Student: The target is a DUF7689 domain-containing protein from Burkholderia, or possibly one domain of it.

Target sequence: MTFSDDEHRAVKGLFPSLADDTFKITSPRTHDYNCIAWAAGDQGNWWWPDGMNYWPDGLPLDDSIDNFVKAFEGLGYERCDSSGLEDGYEKVVIYAESSRTKHMARQLDDGCWTSKLGNLYDIRHGQPTDVDGQHYGKSQVFLRRPKANGA

Starting minibinder: NDDDEADEAAMKAELLRLMESGNPIEEMEEFGKRMGFSRKYRRKILDKLRKIASDKKLSKEERREQLEGIADYTVRLVKALENGDPDFFLQ

In silico complex, binder last:
């Protein structure tokens, strides 16, 4: 599926640090899942700790970074120190502003990253900081888990 | 700021009154239409309200807490639409 120069330009307007050589729109717009669900591998739900959307049972309904860390620890993730590729591991990153979570991205096998932009597209981007800024705050907490065999 | 917080508190109080009325489904559907919510968001709000109404295991305190959650969500949606703030929709 091919996306227009206007669509790419619009996304770069929201996230001005996206780099032309690595940025690509990789889905149609959809309301079916958000950034948190996408990072978790779920394309059928919206995840947010707001009492209206999906959130893991037993966790609080707040946007603290620790709450999101705990949600992903429940998926087998653990905190780690960097965004770099590690053989046998897959990674996600939490974005926050003023200790409130704003976004999550998931690492791809080639070391690039993918983000779902809420109601908009999923995208590929070169590094976590490519979508830092006004809307998502700063990429700052990395988590990793072992890859499934043959995945 | 104090003006925004007072507006949000007043709207929350109005929403709780609507949801605790004799006809909460109709009142909340009409609220959503008046505020310009798309069908997706109106349905999400009403489906949650129906689940709360049908859950006989909730205490009165638990029910109130969940209604307050719906009100908080709804206030955030109104403010996102009024201010043109994309962040609610970019989650």

All structures and binding outcomes here are computed, not measured.

What happens when binder Ile70, in helix 4, changes to Phe? The isoleucine only grazes the target's Met52.

Tutor: Predicted affinity is essentially unchanged. The ring rests against Met52, and binder Arg76 and Leu90 gain hydrogen bonds to the target backbone, but binder Lys48 loses one and Pro86 leaves target His135. Gains and losses may cancel, so the starting design remains the current lead.

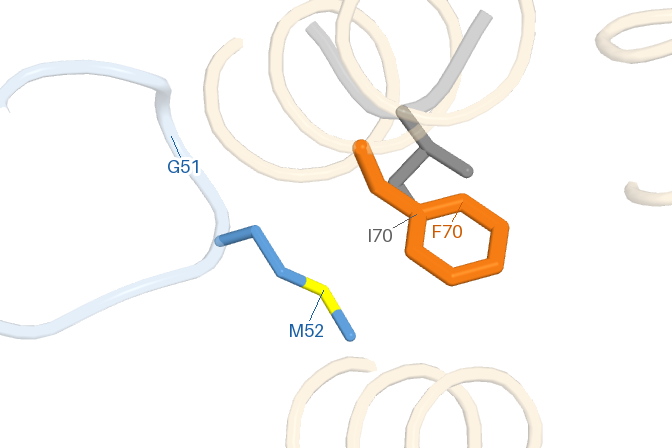
Ile70 to Phe near target Gly51 and Met52, with the old side chain gray, the new one orange and target residues blue. In every panel, a dashed line is a polar contact in that particular model; the description keeps to bonds found in a majority of the models.

Student: What about Gln91 to Leu? This C-terminal binder residue lies against target Trp48, and its backbone hydrogen-bonds to target Asn34 and Cys35.

Tutor: It comes out level in the prediction and is not kept. Leucine preserves all those contacts, and binder Leu90 adds a backbone hydrogen bond to target Gly118. The glutamine's amide seems dispensable, since the bonds here come from the main chain.

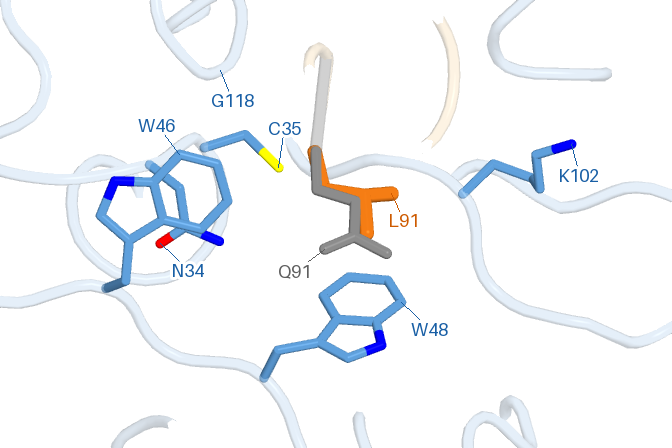
Gln91 to Leu, with target Asn34, Cys35, Trp48 and neighbors.

Student: Binder Ile45, in helix 3, just brushes target Met52. How does Ile45 to Glu fare?

Tutor: It falls far behind in the prediction, and the binder has no reliable placement on the target. So light a contact hardly explains that. Perhaps a charge is costly beside the nonpolar methionine, or the isoleucine helps hold the binder's helices together.

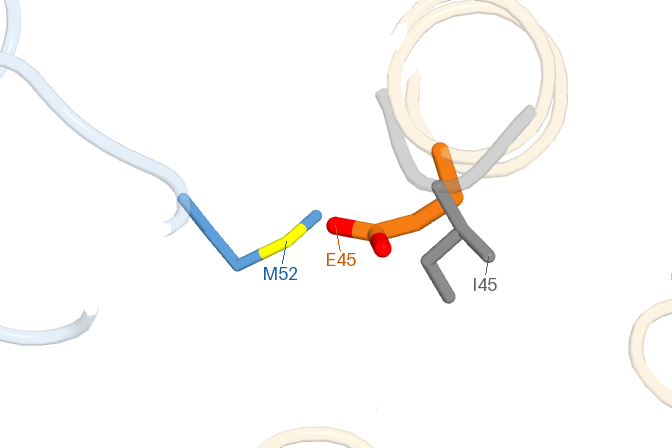
Ile45 to Glu beside target Met52, with the variant overlaid on the earlier design's pose.

Student: And Gln91 to Trp, at the binder residue that meets target Asn34, Cys35 and Trp48?

Tutor: Predicted affinity decreases sharply. The modelled complex is too uncertain to read contacts from. Since leucine is tolerated, nonpolar character is probably not the problem, but the large, rigid indole may not fit.

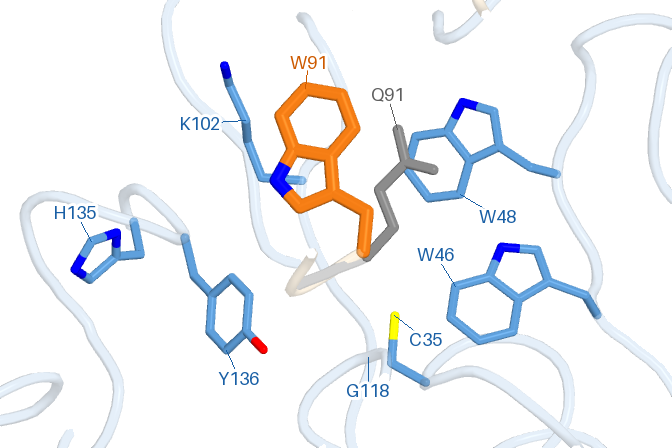
Gln91 to Trp, with target Cys35, Trp46, Trp48 and neighbors.

Student: In helix 4, binder Tyr73 sits against target Asp50 and Met52. What does Tyr73 to Leu do?

Tutor: That substitution is predicted to weaken binding greatly, and no trustworthy binding arrangement emerges. Aromatic rings pair well with methionine's sulfur, and a shorter, branched leucine may be unable to cover this target loop as tyrosine does.

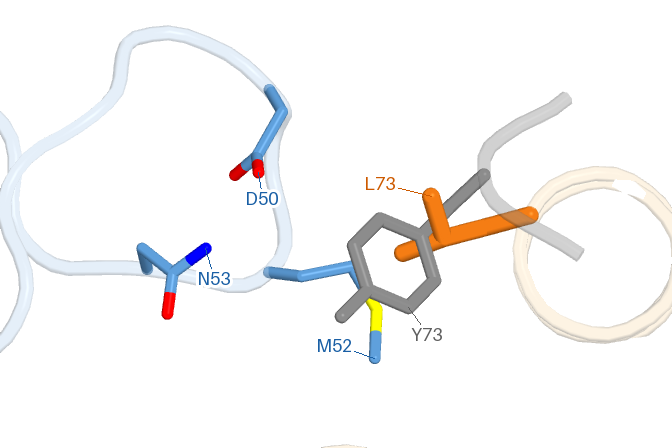
Tyr73 to Leu, with target Asp50, Met52 and Asn53.

Student: Binder Tyr41, in helix 3, hydrogen-bonds to target Asn119. How about Tyr41 to Leu?

Tutor: This one also comes out far behind in the prediction. Leucine makes no consistent contact with the target, and binder Lys40 slips off target His31, although binder Ile70 settles onto Met52. Ring and hydroxyl go together, so this step cannot tell us which is missed.

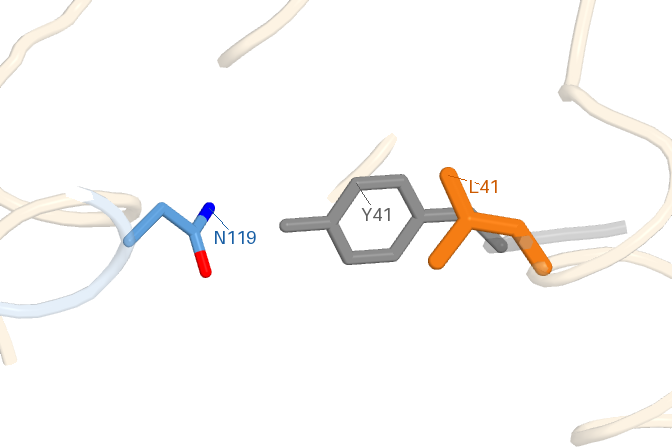
Tyr41 to Leu near target Asn119.

Student: What follows from Pro86 to Leu, in binder helix 5, where the proline touches target His135?

Tutor: Predicted affinity increases, and this variant becomes the current lead. Leucine still touches His135. Binder Ile70 now leans on target Met52 and binder Leu90 gains a backbone hydrogen bond to target Gly118, while binder Lys48 loses its bond to target Gly51. Leucine may cover the histidine ring better, or freedom from proline's rigid backbone may let the helix settle.

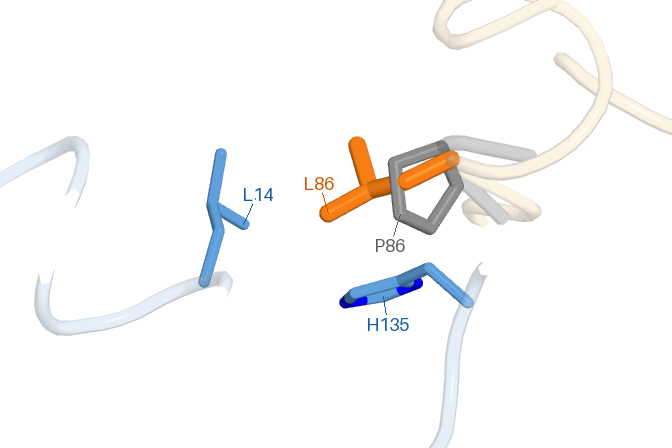
Pro86 to Leu, with target Leu14 and His135.

Student: With Leu86 in place, what about Tyr41 to Phe, at the binder's hydrogen bond to target Asn119?

Tutor: Predicted affinity holds about steady, so Tyr41 stays. The hydrogen bond disappears, and the ring rests on target His31, with some reshuffling of contacts elsewhere. Given the large setback with leucine, the aromatic ring appears to matter more than the hydroxyl.

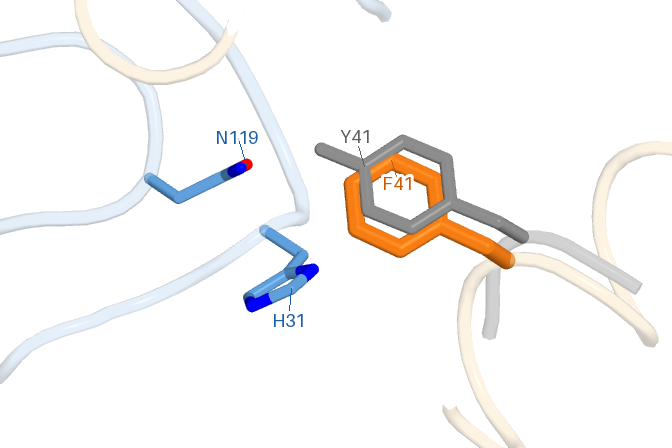
Tyr41 to Phe, with target His31 and Asn119.

Student: Binder Lys48, in helix 3, lies along target Met52 in the current lead. Does Lys48 to Arg change anything?

Tutor: The two finish about even in the prediction, and lysine is retained. Arginine lies along Met52 too, though binder Tyr73 loses touch with target Asp50. Both side chains have a long hydrocarbon stem, which is probably what the methionine uses.

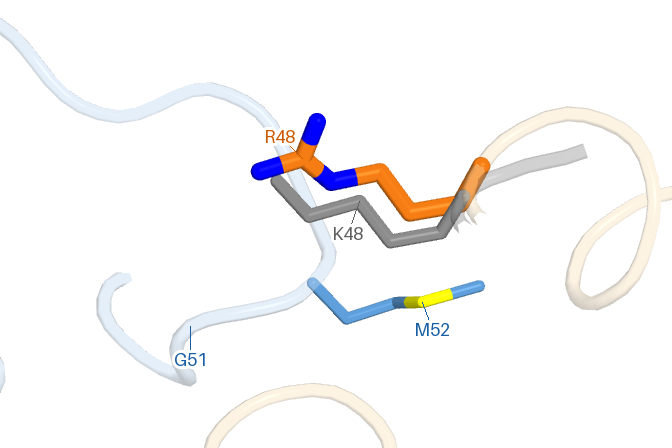
Lys48 to Arg, with target Gly51 and Met52.

Student: What of Gln91 to Tyr, where the binder's tail touches target Trp48 and bonds to Asn34 and Cys35?

Tutor: It is predicted to weaken binding severely. Tyrosine keeps those contacts and also presses against target Lys102. Meanwhile, binder Asp87 loses its salt bridge to that lysine, Leu86 leaves target His135, and Tyr73 leaves target Asp50. The ring plausibly disturbs the charge pair, and new hydrogen bonds from binder Lys40 and Lys48 do not compensate.

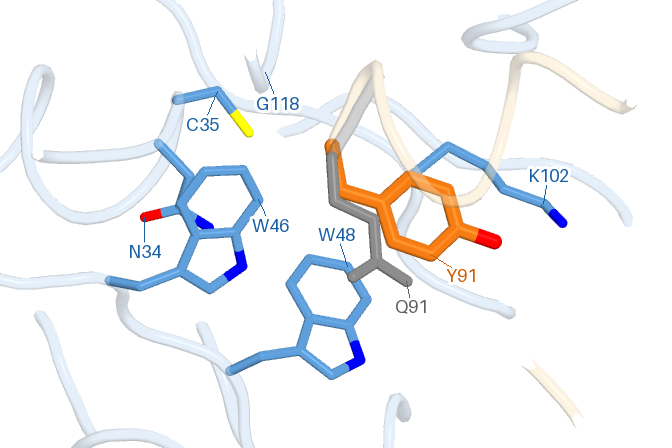
Gln91 to Tyr, with target Asn34, Cys35, Trp48, Lys102 and neighbors.

Student: How does Tyr73 to Phe compare, at the binder's contact with target Asp50 and Met52?

Tutor: It comes out behind in the prediction. Phenylalanine touches the same residues, so the contacts don't explain the loss. With leucine faring much worse, a reasonable inference is that the ring does much of the work and the hydroxyl adds something.

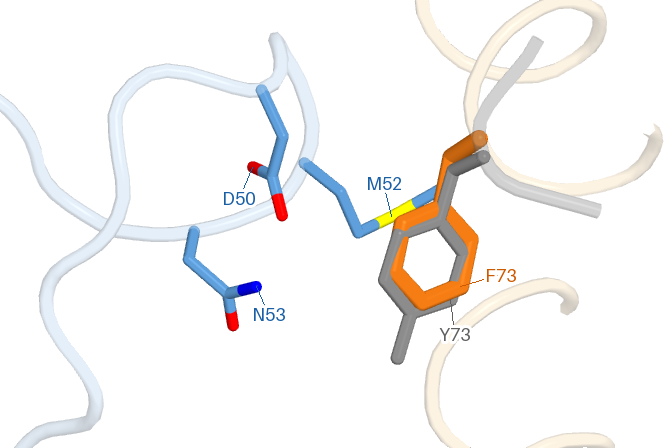
Tyr73 to Phe, with target Asp50, Met52 and Asn53.

Student: And Gln91 to Phe, replacing the binder glutamine that contacts target Asn34, Cys35 and Trp48?

Tutor: Predicted affinity decreases steeply. The ring touches target Trp48, Lys102 and Tyr136, and the Asn34 bond survives, but the Cys35 bond goes. So does the salt bridge from binder Asp87 to Lys102, as with tyrosine. Phe, Tyr and Trp all fall far behind while Leu is tolerated, suggesting too little room for an aromatic ring.

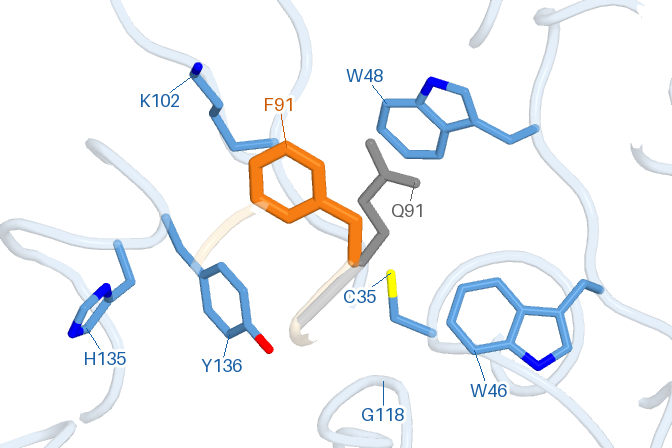
Gln91 to Phe, with target Trp48, Lys102, Tyr136 and neighbors.

Student: Binder Asp87, in helix 5, forms that salt bridge and also touches and hydrogen-bonds to target His135. What does Asp87 to Glu give?

Tutor: The substitution is predicted to weaken binding. Glutamate still pairs with target Lys102 but loses His135, and binder Leu90 loses its backbone bond to target Gly118. Charge alone seems insufficient: the shorter aspartate apparently holds its carboxylate where it can serve both partners.

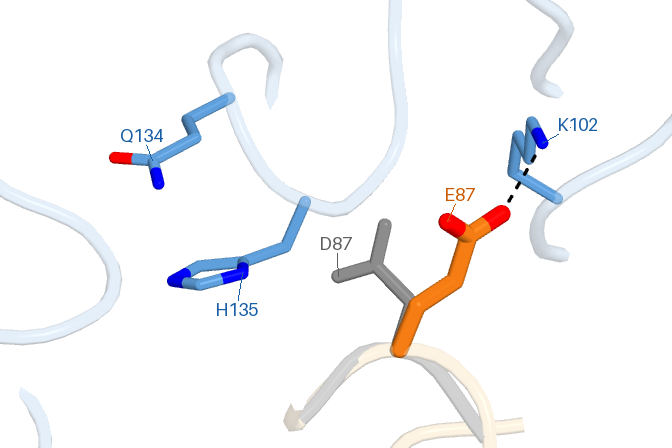
Asp87 to Glu, with target Lys102, Gln134 and His135.

Student: Binder Gly69, in helix 4, has only a glancing contact with target Asp50. What about Gly69 to Tyr?

Tutor: It comes out ahead in the prediction and becomes the current lead, with Leu86 carried along. The ring lies against target Gly51 and Leu61, and binder Lys48 regains its hydrogen bond to the Gly51 backbone. Binder Tyr73 gives up Asp50, and Asp87 sits less snugly on His135 while keeping its hydrogen bond. Tyrosine probably covers surface that glycine cannot reach, and replacing glycine may also steady the helix.

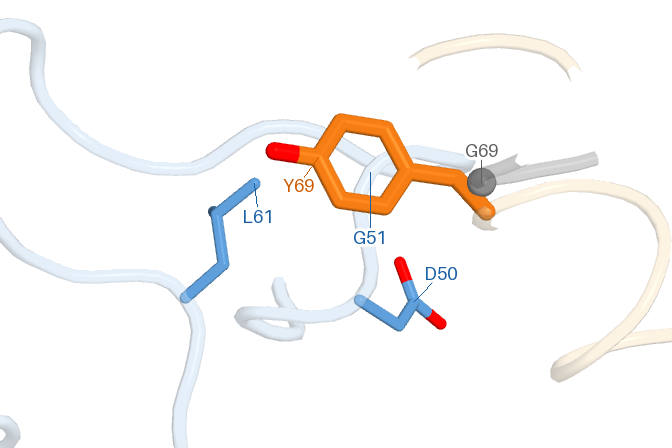
Gly69 to Tyr, with target Asp50, Gly51 and Leu61.

Student: What happens with Ser38 to Glu? That serine is in a binder loop and has no lasting contact with the target.

Tutor: Predicted affinity stays about the same, and the serine is kept. Glutamate only skims target His31, which suggests the position is too peripheral for the added charge to matter.

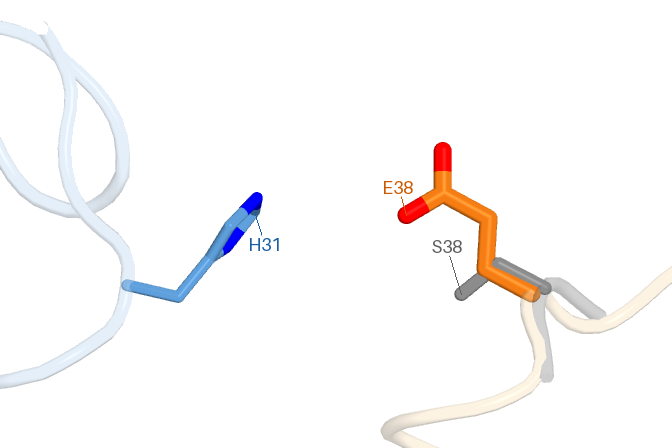
Ser38 to Glu near target His31.

Student: Binder Lys40, in helix 3, rests on target His31. How does Lys40 to Ala fare?

Tutor: It draws level in the prediction, leaving the current lead as it is. Alanine still touches His31, and binder Tyr41 now does too. The lysine's length and charge appear to contribute little.

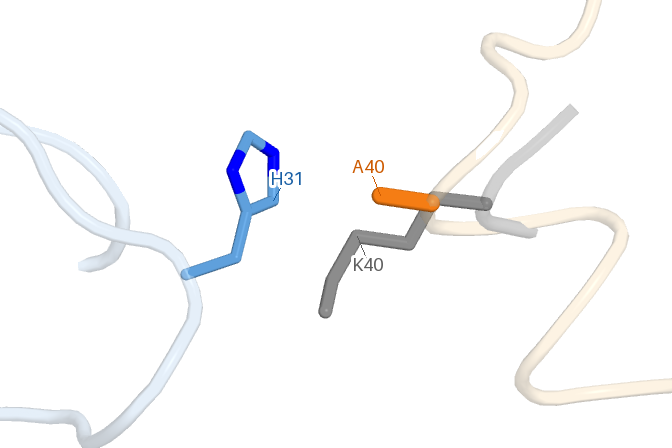
Lys40 to Ala beside target His31.

Student: And Asp87 to Lys, at the binder's salt bridge to target Lys102 and hydrogen bond to His135?

Tutor: Predicted affinity decreases by a wide margin. Both interactions vanish, and the new lysine merely lies against His135. A positive charge near Lys102 probably turns attraction into repulsion, which fits the smaller loss with glutamate.

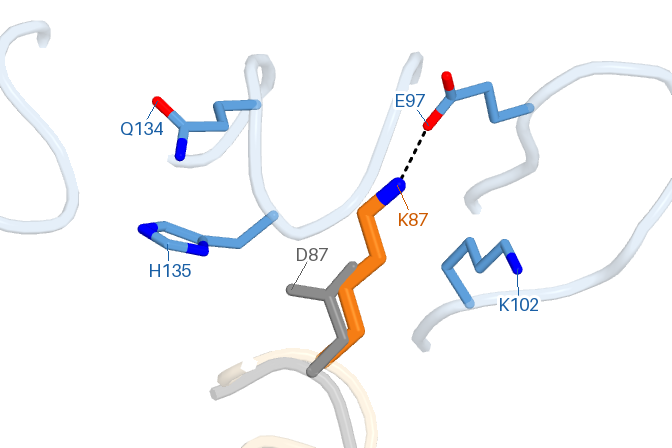
Asp87 to Lys, with target Glu97, Lys102, Gln134 and His135.

Student: Which design is best overall?

Tutor: The one carrying Pro86 to Leu and Gly69 to Tyr. It comes out far ahead of the start in the prediction, and its interface is modelled with confidence.

Final sequence: NDDDEADEAAMKAELLRLMESGNPIEEMEEFGKRMGFSRKYRRKILDKLRKIASDKKLSKEERREQLEYIADYTVRLVKALENGDLDFFLQ

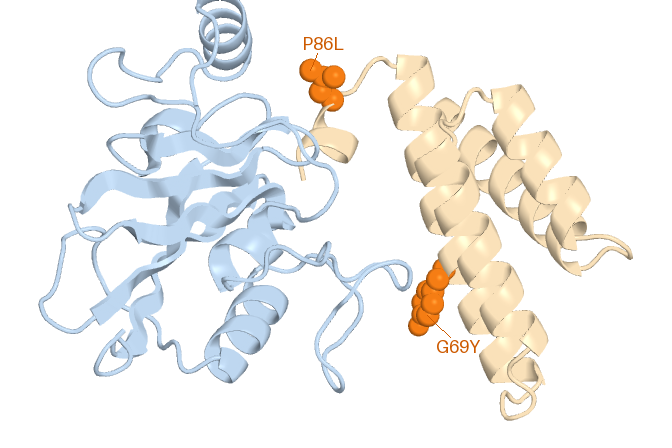
The final complex, with the target pale blue, the binder pale orange and the side chains that differ from the start as orange spheres.

Student: So what does this target want from a binder?

Tutor: Around the target loop from Asp50 to Asn53, the predictions favor broad, largely nonpolar cover. That means tyrosine at binder 69, reaching target Gly51 and Leu61, and tyrosine at 73, against Met52. Binder Lys44, Lys48 and Ile70 also flank that methionine, with arginine acceptable at 48 and phenylalanine at 70. Near target His31 and Asn119, they favor an aromatic ring at binder 41, while 38 and 40 seem more forgiving.

At the binder's C-terminal end, they favor leucine at 86 against target His135, and aspartate at 87, linking His135 and Lys102. Binder Leu90 nestles among target Leu117, Leu120, His135 and Tyr136, though no step tests it. The backbone of binder residues 89 to 91 supplies hydrogen bonds, with a moderately sized glutamine or leucine at 91.

The predictions argue against aromatic rings at binder 91, glutamate at 45, leucine at 41, either leucine or phenylalanine at 73, and a longer or positively charged side chain at 87.